# Nanobody design against ribosomal protein bS6

The starting design is a nanobody (VHH) modelled against small ribosomal subunit protein bS6 from an Omnitrophica bacterium.

Target sequence: MPAYEAMIIFRPGLGEEEQKARVSEVENILKENQAALQSSQVFGKRRLAYEINKYKEGLYYLINFSASGGAAVSRLKAACNINENVLRVLVVKKEAKSG

Starting design: EVQLVESGGGVVQPGGSLRLSCVASRISVEYAFLAWYRQTPGNQRDWLATIIVGDYTSYADSVKGRFTVSRDNAKNTVYLQMNSLRPEDTALYYCRDLFAGYWGQGTLVTVSS

Backbone model:
């Protein structure tokens, strides 16, 4: 199965409870699209390399997962693109030959 | 415009080591999402390693344990230390800004007897 690494950057004004809810939403999208979660890590608030929507900081969330086909990645990107709490979603395909 | 300039490529024998550099302009490597890729002729660019804020790094299985990514914020430079090189590591190596999608021009590494 292809392995992926996604970095999701949330707006910086989220409280701890809201951060957990936003992380759960991402994880549920992946699970609902037959992705296997391998790991996740919250880095917390960090400065951005450049400004996004007038924010200079973001809340960084990294998730590693595997999925066959493109559905999980496509759905994750689509959900993040319409989510006002998400400043950016970056997905790297880590293993081009698996699966 | 973000600019990334790779250097340090060359010819090395199997088992040897090289350190590649990626010097960035108009973006701070301290806060950037930078990755190393490599490409052989006729193939797509393959992801090797990522370095992000907080010094988190991740590696492709094919290079894990042999390659190490690091950075020097004062020089605004990201490095790829490559050890135990093999002939199949022969490729053009690129640094990429994942956030904006910019690529460097590449530096050639040749591993041969």

Numbering runs sequentially along each chain, not by an antibody scheme. The nanobody sits across the target's strands and an adjoining loop. CDR1 meets target R47 and A49 and reaches M7, I9, Y60 and L90. CDR2 covers target F43, R46, Y60 and L62 and hydrogen-bonds to E5. CDR3 lies against target I9, Y50, I52, R88, L90 and V92, while framework W47 rests on target V92 and K94.

All structures and binding effects here are computed and would need experiments to confirm them. Each variant is compared with the parent sequence, the best design up to that point.

## 1. Y56→F

Binder Y56 in CDR2 hydrogen-bonds to target E5 and lies against F43 and L62. With phenylalanine, the modelled interaction gets weaker, and the parent sequence stays. Only the contact with target F43 survives. The missing hydroxyl probably both supplies the bond to E5 and holds the ring near L62.

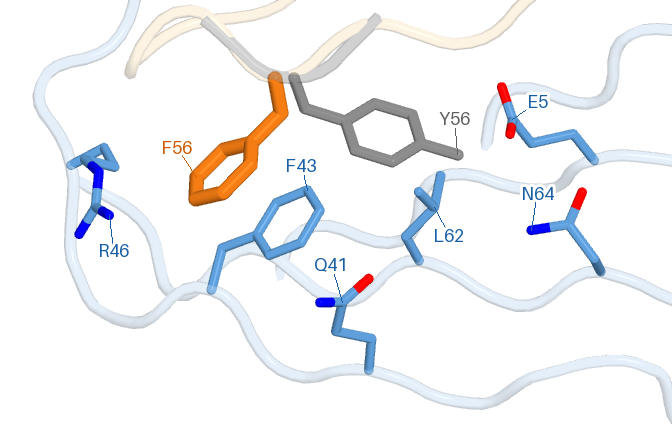
Y56→F with target E5, F43 and L62, showing the old side chain in gray, the new one in orange and target residues in blue. Dashes in these pictures mark polar contacts in a single prediction; the text follows the consensus of the predictions, so the two can differ.

## 2. Y31→F and A100→G

Binder Y31 in CDR1 contacts target R47 and A49, and A100 in CDR3 contacts target Y50. The pair is predicted to be neutral and is not kept. F31 retains the tyrosine's partners, suggesting that the hydroxyl adds little, while G100 only grazes target Y50.

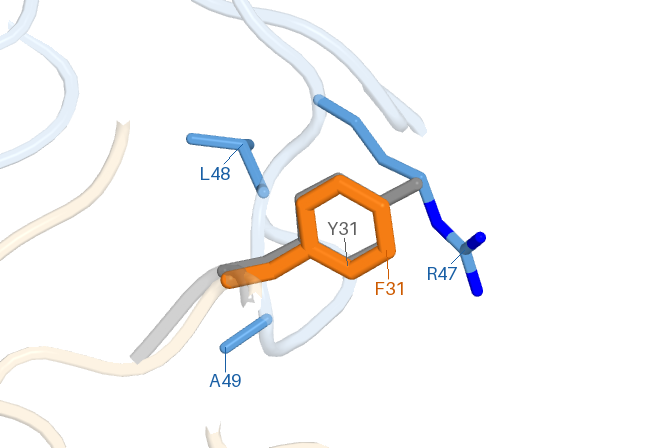
Y31→F beside target R47, L48 and A49.

## 3. Y31→D and A100→M

Binder Y31 again starts against target R47 and A49, and A100 against target Y50. This variant is a better predicted binder and becomes the parent sequence. D31 keeps both contacts and adds a salt bridge to target R47. M100 lies against target Y50, which binder D97 now also contacts. Charge pairing or the longer nonpolar side chain could explain the gain, but the two change together.

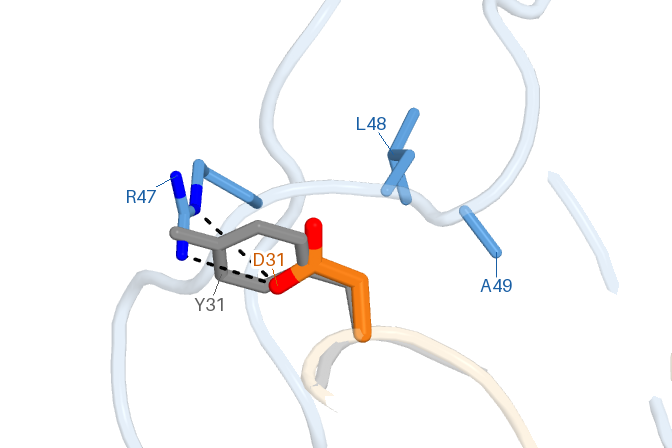
Y31→D beside target R47, L48 and A49.

## 4. F33→I

In the new parent sequence, binder F33 in CDR1 touches target M7, Y60 and L90. Isoleucine is predicted to be beneficial and is carried forward. It keeps target M7 and Y60 but gives up L90. A smaller branched side chain may fit this hydrophobic patch more comfortably, though the contacts alone do not explain the gain.

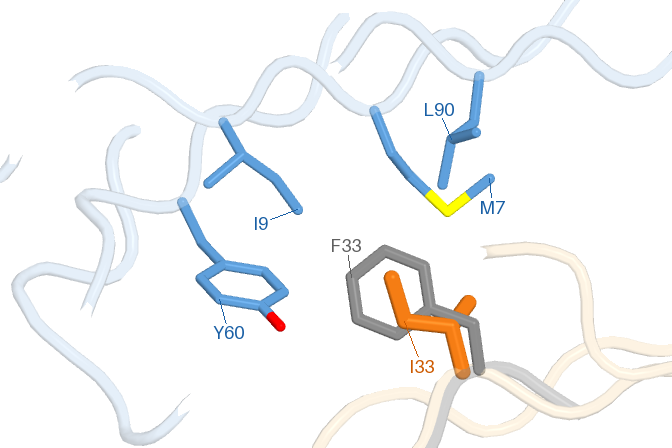
F33→I among target M7, I9, Y60 and L90.

## 5. L98→F

Binder L98 in CDR3 rests on target V92. Predicted binding is greatly reduced, so leucine stays. F98 meets target L90 instead, binder F99 picks up target L48 and A49, and binder D61 forms a backbone hydrogen bond with target K94. These shifts suggest that the bulkier ring displaces the binder, and that new contacts need not mean a better fit.

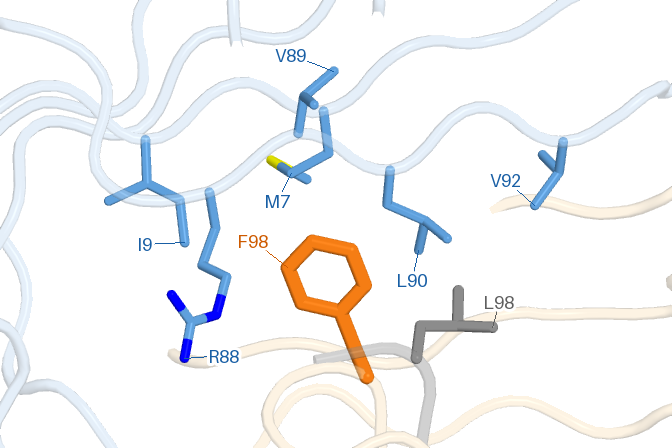
L98→F near target L90 and V92.

## 6. Y59→F and D97→E

Binder Y59 in CDR2 only brushes target K94, while D97 in CDR3 lies against target Y50 and hydrogen-bonds to it. Predicted binding is unchanged, and neither mutation is kept. F59 remains peripheral, and E97 preserves both interactions with Y50, probably because it offers the same carboxylate. Elsewhere, binder I27 gains target A49 and F99 gains a backbone hydrogen bond to target R88, while L98 loses target V92.

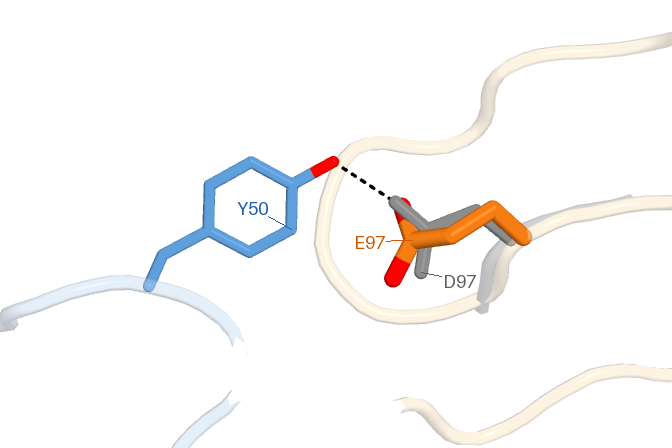
D97→E beside target Y50.

## 7. M100→W and Y102→L

Binder M100 and Y102, both in CDR3, contact target Y50. Together the mutations are predicted to be harmful and are dropped. W100 reaches target R88 as well as Y50, L102 has no stable partner, and binder I27 gains target A49. Either the tryptophan's bulk or the loss of the tyrosine could be responsible.

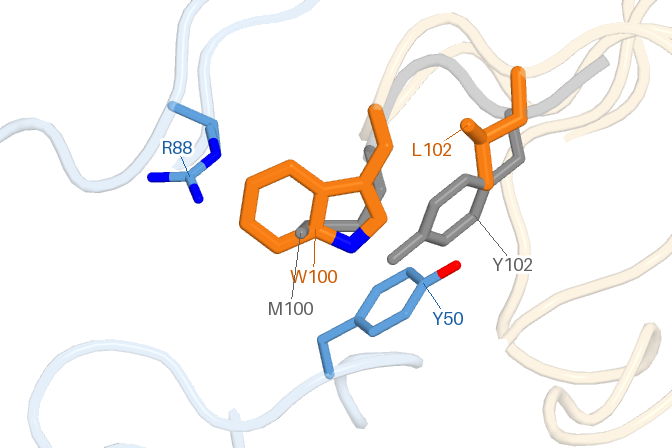
M100→W and Y102→L with target Y50 and R88.

## 8. F99→M

Binder F99 in CDR3 nestles among target I9, Y50, I52 and R88. Methionine is predicted to be harmless, but offers no advantage and is not adopted. It reaches the same residues, suggesting that a flexible hydrophobic chain can fill this pocket about as well as a ring.

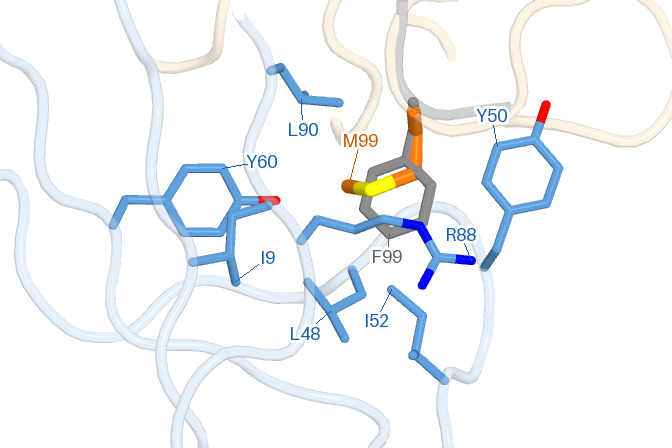
F99→M among target I9, Y50, I52 and R88.

## 9. Y102→I

Binder Y102 lies against target Y50. The modelled interaction is about as strong with isoleucine, and the parent sequence stands. I102 makes only glancing contact, so the tyrosine seems dispensable. This points tentatively to W100 as the problem in variant 7, although leucine was not tested alone.

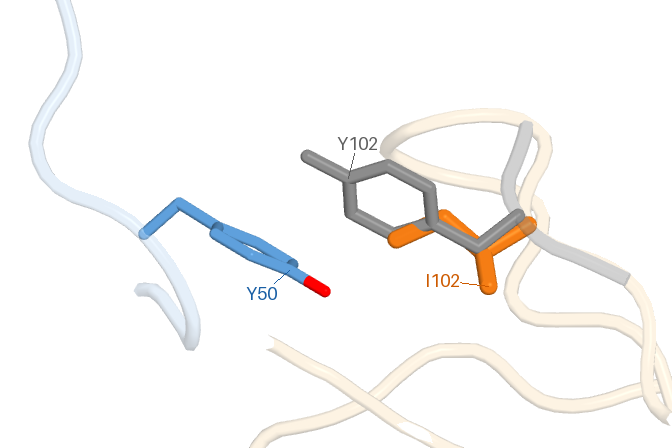
Y102→I beside target Y50.

## 10. Y59→F and Y102→H

Binder Y59 skims target K94, and Y102 contacts target Y50. The combination is predicted to be neutral and is not carried forward. Both new side chains make only marginal contact with those partners, while binder F99 gains target L48. Both positions appear to be tolerant ones at the rim of the interface.

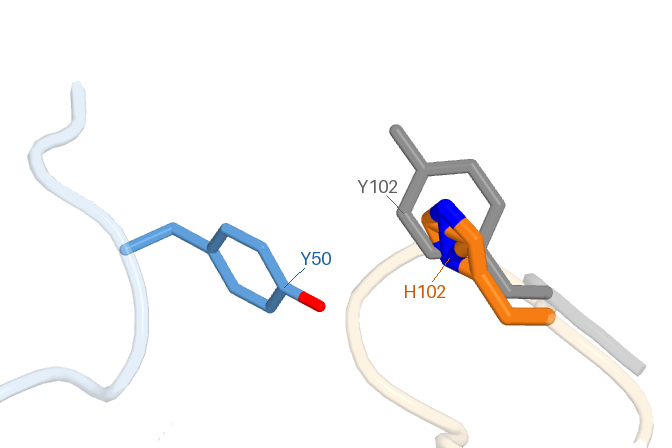
Y102→H beside target Y50.

## 11. F99→D

Binder F99 fills the pocket lined by target I9, Y50, I52 and R88. Aspartate makes this a much poorer predicted binder, and it is rejected. D99 keeps target Y50 and forms a salt bridge and a backbone hydrogen bond with R88, but loses I9 and I52. The charge pair apparently cannot compensate for putting a short, charged group in a largely hydrophobic site.

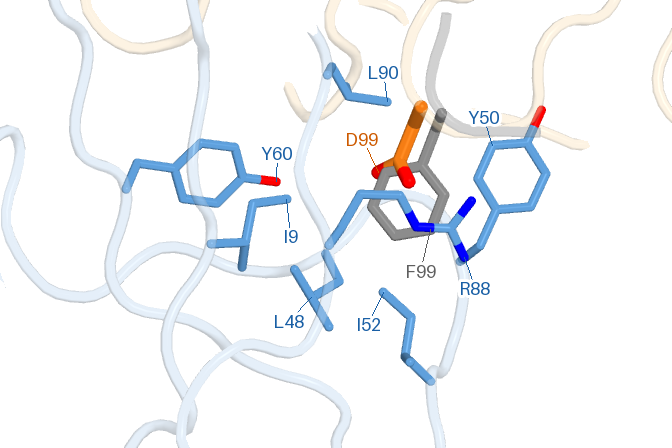
F99→D with target I9, Y50, I52 and R88.

## 12. D31→Y

Binder D31 contacts target R47 and A49 and forms a salt bridge with R47. Restoring tyrosine leaves predicted binding essentially unchanged, so D31 remains. Y31 keeps both contacts and hydrogen-bonds to R47, and binder I27 gains target A49. The salt bridge therefore looks replaceable. M100 may account for more of the gain in variant 3, though the parent sequence has since acquired I33.

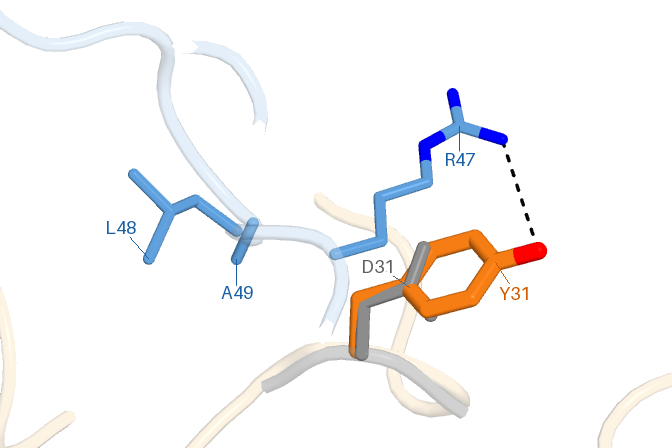
D31→Y beside target R47, L48 and A49.

## 13. A32→M

Binder A32 in CDR1 has only slight contact with target A49. The mutation is predicted to be neutral and is left out. M32 engages A49 no more closely, although binder I27 gains contact with it. The added length probably does not point into the interface.

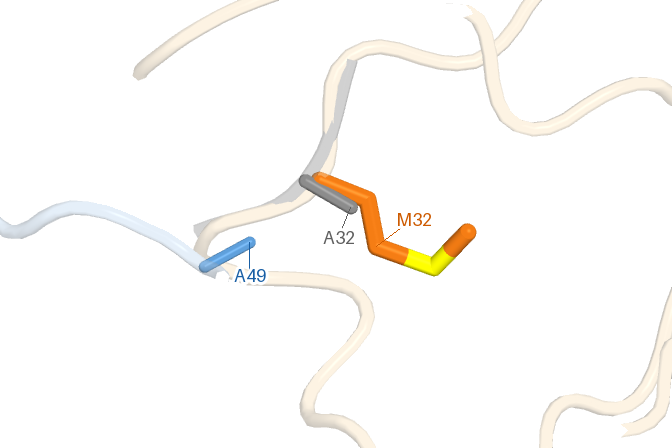
A32→M near target A49.

## 14. I27→T and F99→N

Binder I27 in CDR1 touches target Y50 in the parent sequence, and F99 contacts target I9, Y50, I52 and R88. The pair is predicted to be strongly deleterious and is discarded. The model cannot place this binder reliably, so no new contacts can be assigned. A polar residue at 99 is a plausible cause, given the aspartate result, but T27 may contribute.

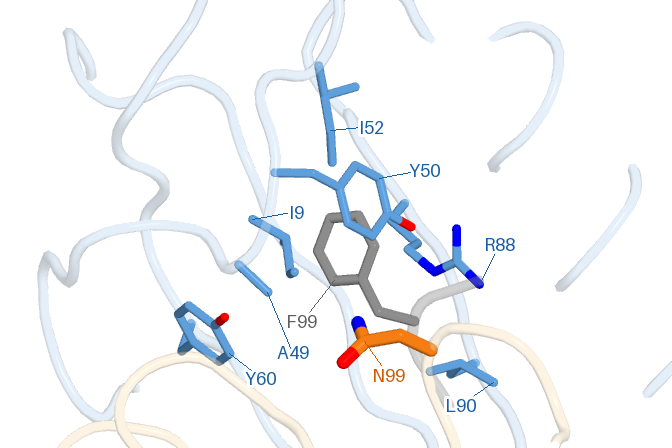
F99→N with target I9, Y50, I52 and R88.

## 15. F99→Y

Tyrosine adds a hydroxyl to binder F99, which sits among target I9, Y50, I52 and R88. The modelled interaction gets much weaker, and phenylalanine stays. Y99 keeps target I9 and Y50, gains A49 and hydrogen-bonds to Y60, but loses I52 and R88. Binder I27 also gains target A49. The hydroxyl seems to force the ring out of its usual seat, at a cost the new bond does not repay.

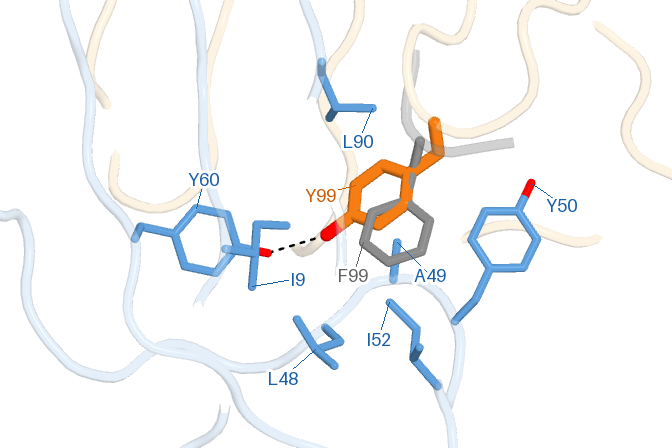
F99→Y with target I9, A49, Y50, I52 and Y60.

## 16. L98→Y and F99→K

Binder L98 contacts target V92, and F99 contacts target I9, Y50, I52 and R88. Predicted binding is sharply reduced, and both mutations are dropped. No dependable binding arrangement emerges. A ring at 98 and a charge at 99 have each fared badly already, and lysine could also be repelled by target R88, so either mutation may be responsible.

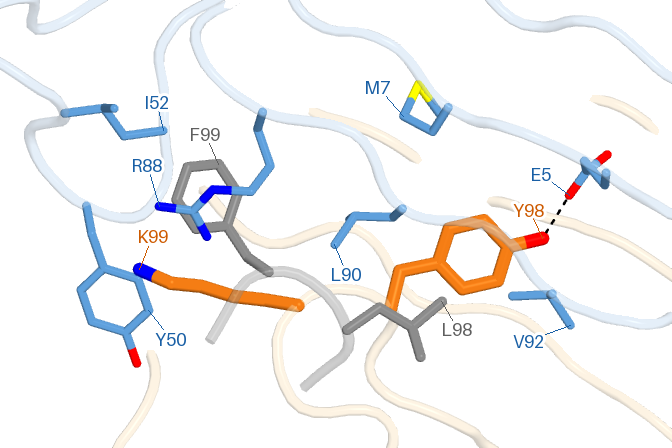
L98→Y and F99→K with target Y50, I52, R88, L90 and V92.

## 17. D97→P

Binder D97 lies against target Y50 and hydrogen-bonds to it. Proline is predicted to be very harmful and is not kept. The binder's position becomes too uncertain to read contacts from. Unlike the glutamate in variant 6, proline lacks a carboxylate and restricts the backbone, which may distort the loop that presents L98 and F99.

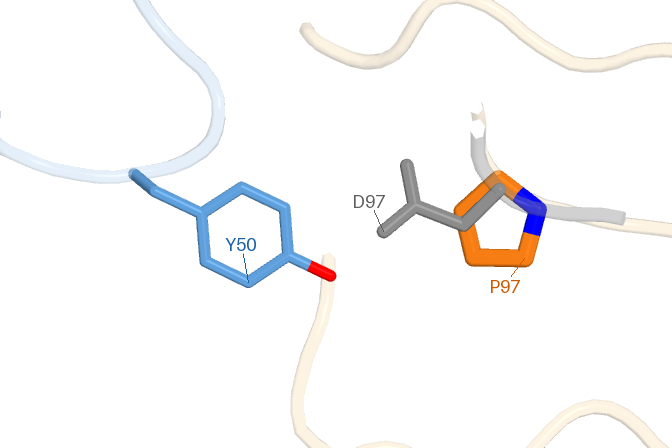
D97→P near target Y50, with the variant laid onto the parent sequence's pose.

## 18. T50→K

Binder T50 in CDR2 lightly touches target E5 and M7. The lysine variant is a poorer predicted binder, so threonine stays. K50 forms a salt bridge with target E5 and binder Y56 gains side-chain packing there, but L98 loses target V92. Burying a long, charged side chain beside target M7 may cost more than the salt bridge returns.

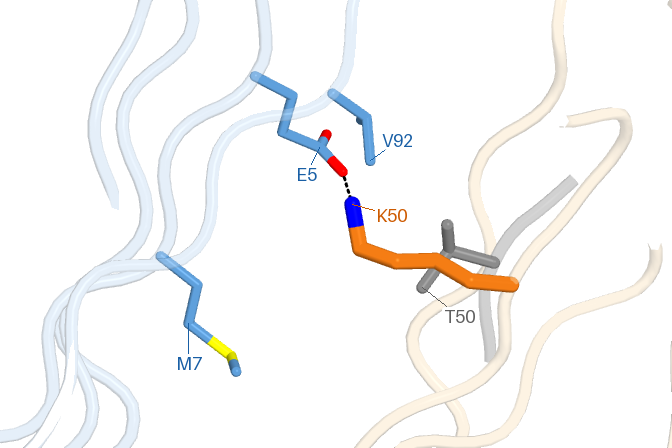
T50→K with target E5, M7 and V92.

## 19. V53→P

Binder V53 in CDR2 contacts target R46 and Y60. Predicted binding is improved, and this variant becomes the parent sequence. P53 keeps both contacts and adds a backbone hydrogen bond to target R46. Proline may hold the loop in a shape that suits this bond.

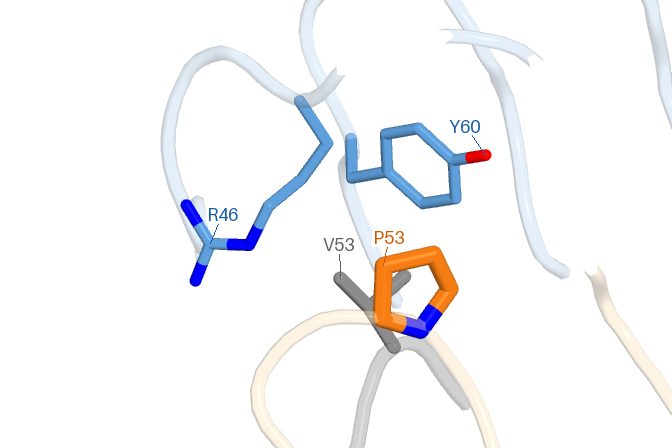
V53→P beside target R46 and Y60.

## The resulting design

Best design: EVQLVESGGGVVQPGGSLRLSCVASRISVEDAILAWYRQTPGNQRDWLATIIPGDYTSYADSVKGRFTVSRDNAKNTVYLQMNSLRPEDTALYYCRDLFMGYWGQGTLVTVSS

It carries Y31→D, F33→I, V53→P and A100→M. It is a far better predicted binder than the starting design, and its interface is modelled with confidence.

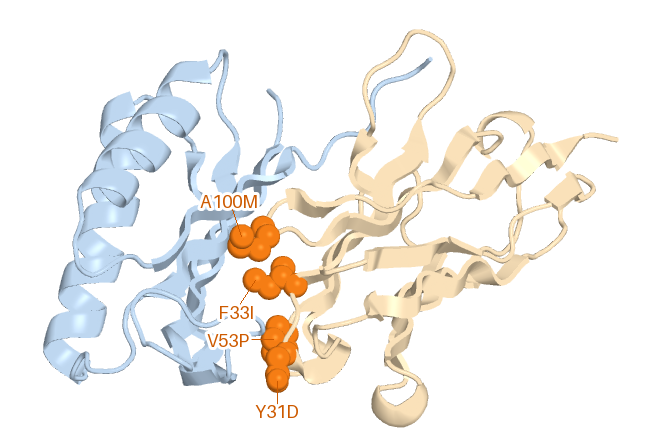
The whole final complex, with the target in pale blue, the binder in pale orange and side chains that differ from the start as orange spheres.

## What this target wants

The predictions favor a closely fitted hydrophobic center. Binder position 99 needs a nonpolar side chain, F or M, among target I9, Y50, I52 and R88. Leucine suits position 98 against target V92, and isoleucine is preferred to phenylalanine at 33 against target M7 and Y60.

Around this center, they favor tyrosine at binder position 56 for its bond to target E5, and proline at 53 beside target R46. Target Y50 is well served by an acidic residue at binder 97 and, less certainly, methionine at 100. Binder position 31 accepts D or Y against target R47, while 32, 59 and 102 appear tolerant.

The predictions argue against polar or charged groups at binder position 99, aromatic rings at 98, proline at 97 and lysine at 50. On this surface, a new salt bridge or hydrogen bond is not expected to help if it comes at the expense of the hydrophobic fit.